Substitutions in a minibinder against ribosome-recycling factor

The target is ribosome-recycling factor from Pseudomonas fluorescens.

Target sequence: MINEIKKDAQARMQKSLESLSHAFGQIRTGKAHPSILGSVMVPYYGSDTPISSVANITVKDSRTLQVVAFERNMLGAVDKAIQSAGLNLNPTNLGELLLISMPALTEETRKGFTKQARSAAEDARVAVRNIRRDALGDLKKLVKDKEISEDEERRATADIDKLTKDAEAQITKATEEKEKDLMAV

Starting binder sequence: SEKSAAEYLEILREEIENYDEEIEEQLQRIADAVNRGASEEEVDALKRALVKEHGLEGKALRYLHLWVRALVEEAEARRQ

All structures and effects on binding are computational predictions, not measurements.

(1) L61N/L66V replaces two leucines in helix 4 of the starting binder, which has no reliable placement on the target. The mutant is predicted to bind more weakly. It cannot be placed either, so contacts do not explain the difference, and the start remains the running best.

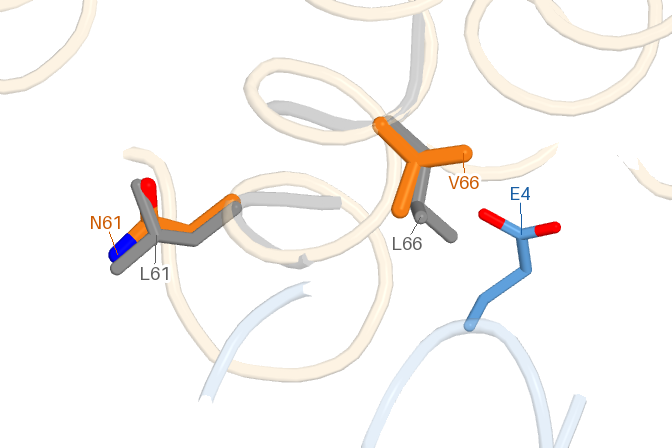
L61N/L66V with target Glu4, the previous binder overlaid on the new pose (old side chains gray, new ones orange, target residues blue). Only one of the repeated predictions is pictured each time, with dashes for its possible hydrogen bonds; the text follows the consensus of the predictions, so the two can differ.

(2) K52E reverses a charge in helix 3, where the lysine has no assignable contacts. The result is a slight predicted gain, and the mutant becomes the running best. The binder now adopts a defined position, with its Glu52 grazing target Tyr45, although so marginal a contact hardly explains the change.

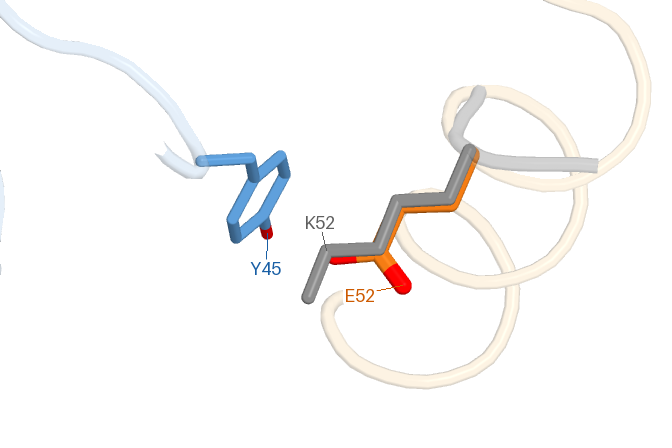
K52E with target Tyr45.

(3) V51W/L66T alters binder Val51 in helix 3, which brushes target Tyr44, and binder Leu66, which rests against target Phe70. This mutant is expected to be a weaker binder. Its placement is uncertain; tryptophan may be too bulky, or the small, polar threonine may cover the phenyl ring poorly.

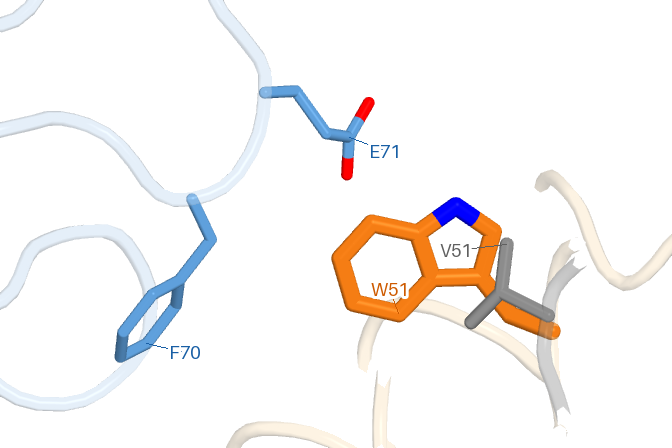
V51W with target Phe70 and Glu71, the previous binder overlaid on the new pose.

(4) D44H/R62N changes binder Asp44 in helix 3, which lies against target Glu71 despite their like charges, and binder Arg62 in helix 4, which hydrogen-bonds to the target backbone at Ser52 and Ala55 and contacts target Phe70. A predicted loss follows. No clear binding mode remains, possibly because asparagine cannot reach the backbone, though either substitution could be responsible.

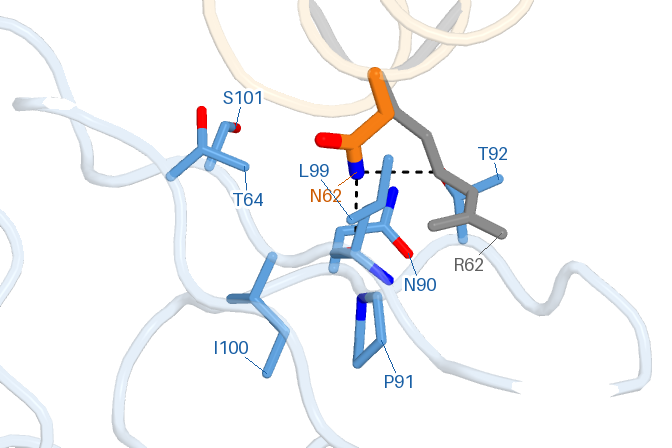
R62N with target residues including Thr64, Asn90 and Leu99, the previous binder overlaid on the new pose.

(5) R62P alone removes that arginine, with its backbone hydrogen bonds and its contact with target Phe70. Binding is predicted to weaken, and the complex becomes ill defined. Proline cannot donate hydrogen bonds and probably also distorts helix 4.

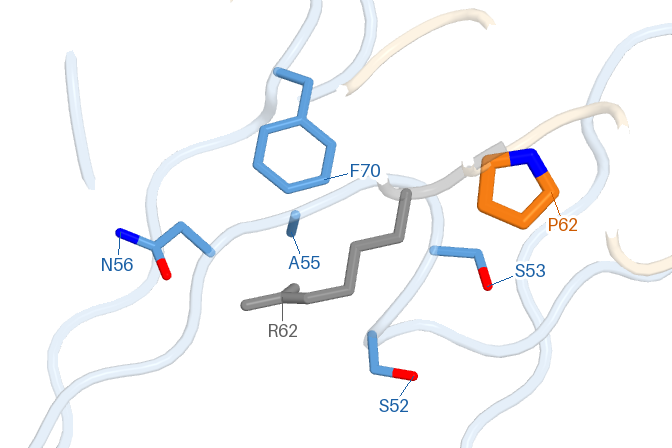
R62P with target Ser52, Ser53, Ala55, Asn56 and Phe70.

(6) R48A/H65R replaces binder Arg48 in helix 3, which leans on target Tyr45, and binder His65 in helix 4, which hydrogen-bonds to target Tyr44 and touches target Phe70 and Glu71. The pair is predicted to bind more weakly, with no settled orientation. Alanine may leave the tyrosine uncovered, or arginine may fit poorly where a compact ring sat.

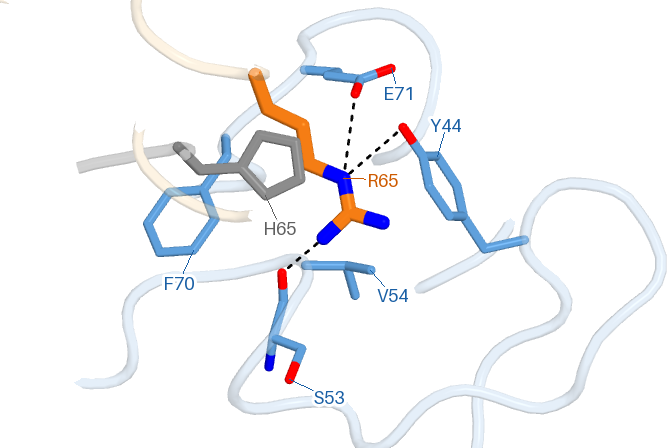
H65R with target Tyr44, Ser53, Val54, Phe70 and Glu71.

(7) D44H, now on its own, removes the binder carboxylate beside target Glu71. The mutant is expected to be a weaker binder and cannot be reliably positioned. Relieving a repulsion would ordinarily help, so the contacts leave this result unexplained.

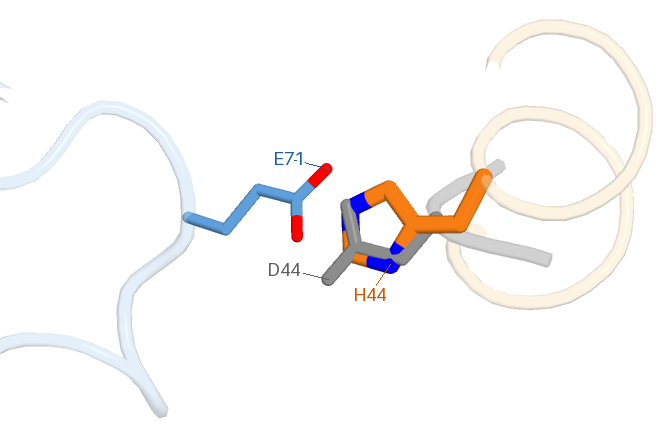
D44H with target Glu71.

(8) R48E puts an acid in place of the binder arginine that lies against target Tyr45. The outcome is a predicted loss. No dependable interface emerges, perhaps because another negative charge is unwelcome on a helix face that approaches target Glu71.

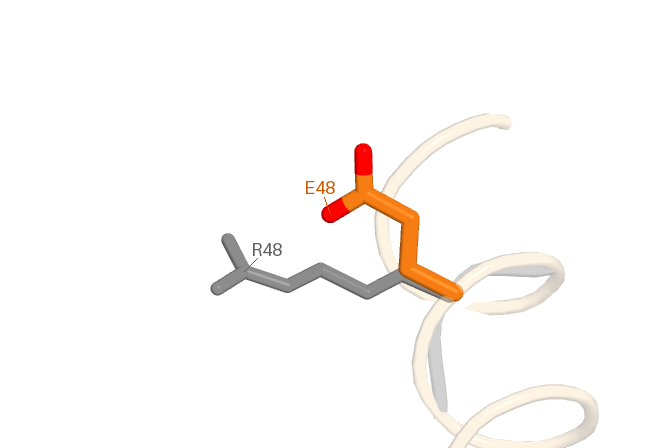
R48E, the previous binder overlaid on the new pose, with no target residue near enough to draw.

(9) K47H/R62Y exchanges binder Lys47 in helix 3, which forms a salt bridge with target Glu71, and binder Arg62, the hydrogen-bond donor to the target backbone. Weaker binding is predicted, and the docking geometry is unresolved. Both sites may need a long, positive side chain, but their contributions cannot be separated here.

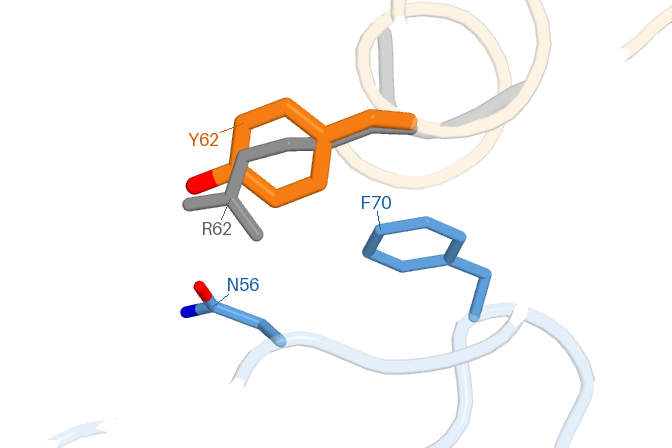
R62Y with target Asn56 and Phe70, the previous binder overlaid on the new pose.

(10) E57K/R69W changes binder Glu57, a loop residue without persistent target contacts, and binder Arg69 in helix 4, which only skims target Asn56 and Phe70. The mutant is predicted to bind far more tightly and becomes the running best. Binder Lys57 remains unengaged, whereas Trp69 packs against target Asn56, Val68 and Phe70. The broad indole probably buries this largely nonpolar patch better than a flexible, charged arginine does.

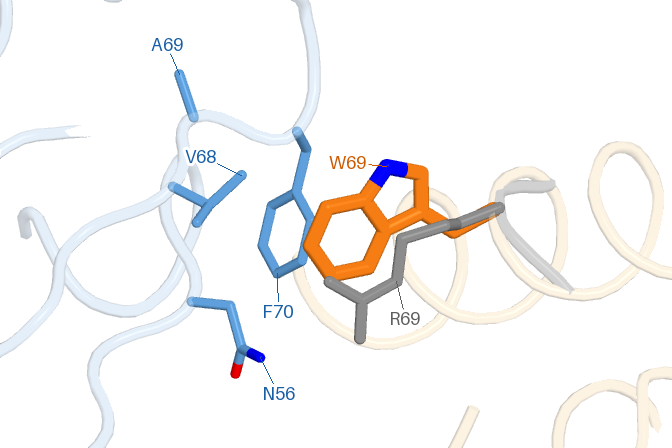
R69W with target Asn56, Val68, Ala69 and Phe70.

(11) E25G/R48H alters binder Glu25 in helix 2, which has no lasting target partner, and binder Arg48, which now packs against and hydrogen-bonds to target Tyr45 and forms a salt bridge with target Glu71. Predicted binding is essentially unchanged, so the running best stands. Binder His48 hydrogen-bonds to target Tyr44, Tyr45 and Glu71, while binder Arg62 gains packing against target Ser52 but loses its contacts with target Asn56 and Phe70. These changes may cancel, or glycine may destabilize its helix and mask a benefit.

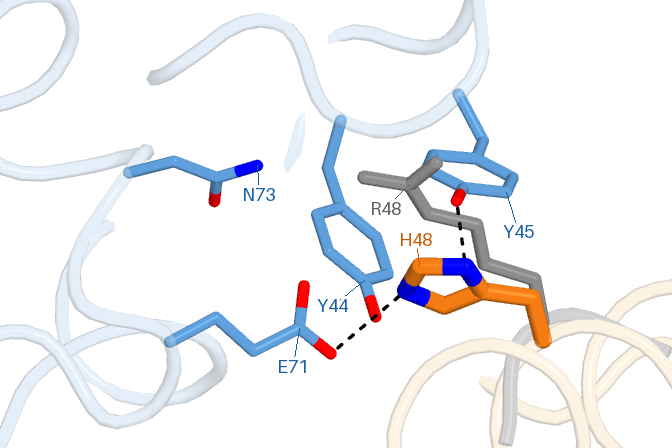
R48H with target Tyr44, Tyr45, Glu71 and Asn73.

(12) S4T/W69R changes binder Ser4, in a loop with no stable target contact, and binder Trp69, which covers target Asn56, Val68 and Phe70. The predicted loss is large. The restored arginine scarcely reaches target Asn56 and Phe70, and binder Glu40 no longer packs against target Arg72. Since binder Thr4 is unengaged and Lys57 is retained, the tryptophan is the likely source of the predicted gain in mutant 10.

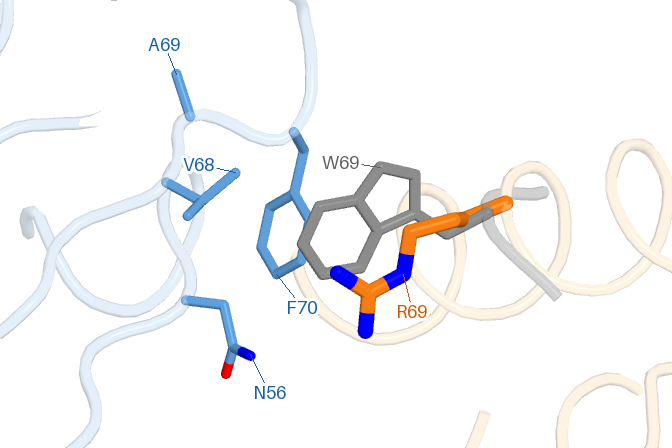
W69R with target Asn56, Val68, Ala69 and Phe70.

(13) R48H/L61I replaces binder Arg48, the partner of target Tyr45 and Glu71, and binder Leu61, which sits against target Tyr44 and Ser53. This mutant is expected to be a stronger binder and is carried forward as the running best. Binder His48 packs against target Tyr44, Tyr45 and Glu71, hydrogen-bonding to the latter two, and binder Ile61 additionally reaches target Thr49. Binder Val51 and Glu52 settle against the tyrosines, while binder Arg62 trades target Ala55, Asn56 and Phe70 for Ser53. A closer fit around the tyrosines is plausible, but neither substitution is tested alone.

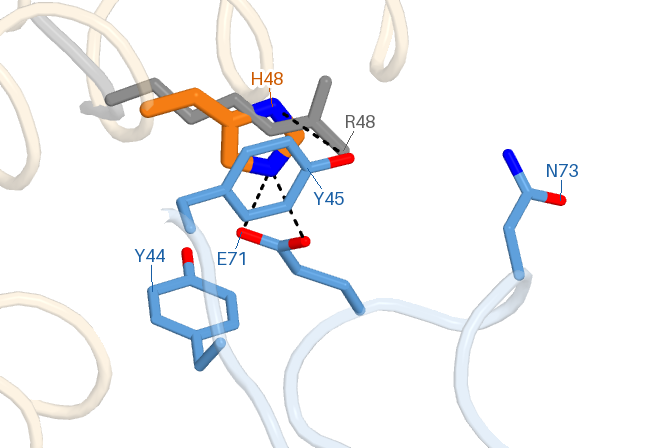
R48H with target Tyr44, Tyr45, Glu71 and Asn73.

(14) I61Y/W69M changes binder Ile61, in contact with target Tyr44, Thr49 and Ser53, and binder Trp69, which now supplements its packing with a hydrogen bond to the backbone of target Phe70. The mutant is predicted to bind far more weakly and has no trustworthy placement. Tyrosine may crowd its site, while methionine offers neither the indole's flat surface nor its hydrogen-bond donor.

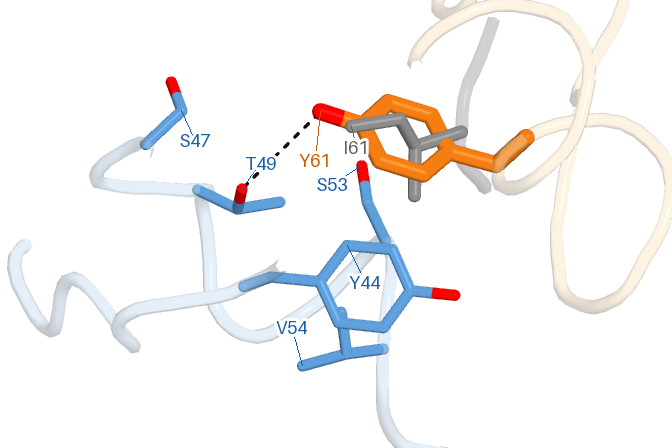
I61Y with target Tyr44, Ser47, Thr49, Ser53 and Val54.

(15) E40Q/G58H alters binder Glu40 in helix 3, which forms a salt bridge with target Arg72, and binder Gly58, a loop residue whose backbone hydrogen-bonds to target Ser53. A large predicted loss results, leaving the arrangement of the complex in doubt. Neutralizing the acid, adding bulk to a closely approaching loop, or both could account for it.

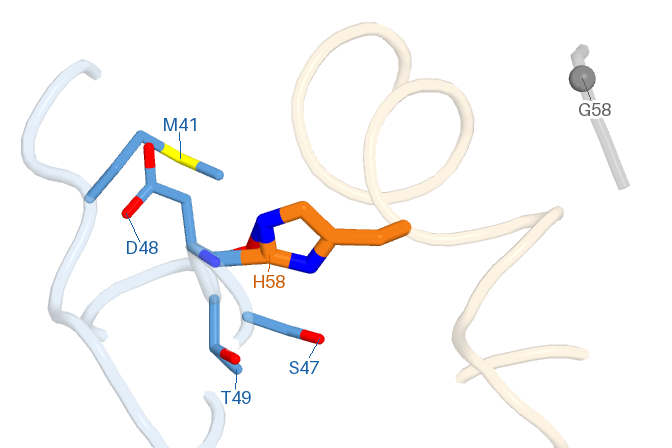
G58H with target Met41, Ser47, Asp48 and Thr49, the previous binder overlaid on the new pose.

The best design overall is mutant 13, which carries R48H/K52E/E57K/L61I/R69W. It has a well-defined modelled interface and is expected to be a far stronger binder than the start.

Final binder sequence: SEKSAAEYLEILREEIENYDEEIEEQLQRIADAVNRGASEEEVDALKHALVEEHGLKGKAIRYLHLWVWALVEEAEARRQ

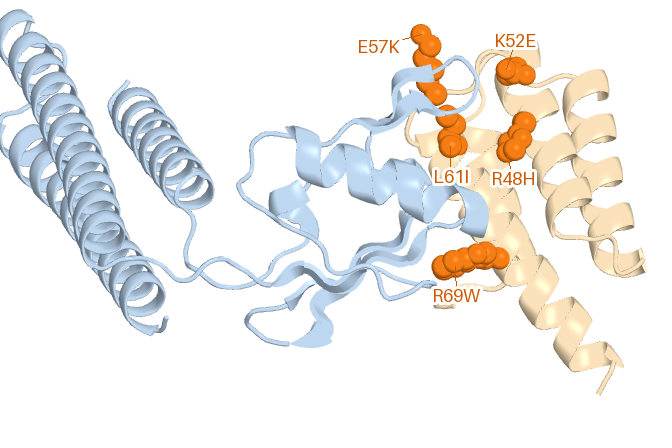
The final complex, with the target pale blue, the binder pale orange and side chains that differ from the start as orange spheres.

Against this target, the predictions favor a binder whose helices 3 and 4 cover the target's aromatic Tyr44, Tyr45 and Phe70. The clearest preference is for tryptophan at binder position 69, over target Asn56, Val68 and Phe70. Aliphatic side chains at binder positions 51, 61 and 66 accompany it, along with histidines at 48 and 65 that combine packing with hydrogen bonding, although these preferences rest on paired substitutions.

Around this core, the favored binder has Glu40 and Lys47 opposite target Arg72 and Glu71, respectively, Arg62 donating a hydrogen bond to the target backbone, and Gly58 next to target Ser53. It also keeps its Asp44 despite the neighboring like charge, and benefits slightly from glutamate at position 52. Single substitutions in the binder argue against proline at 62, glutamate at 48 and histidine at 44. Paired ones suggest keeping the tryptophan at 69 and, less directly, avoiding large rings at 51, 58 and 61 and shorter side chains at 66.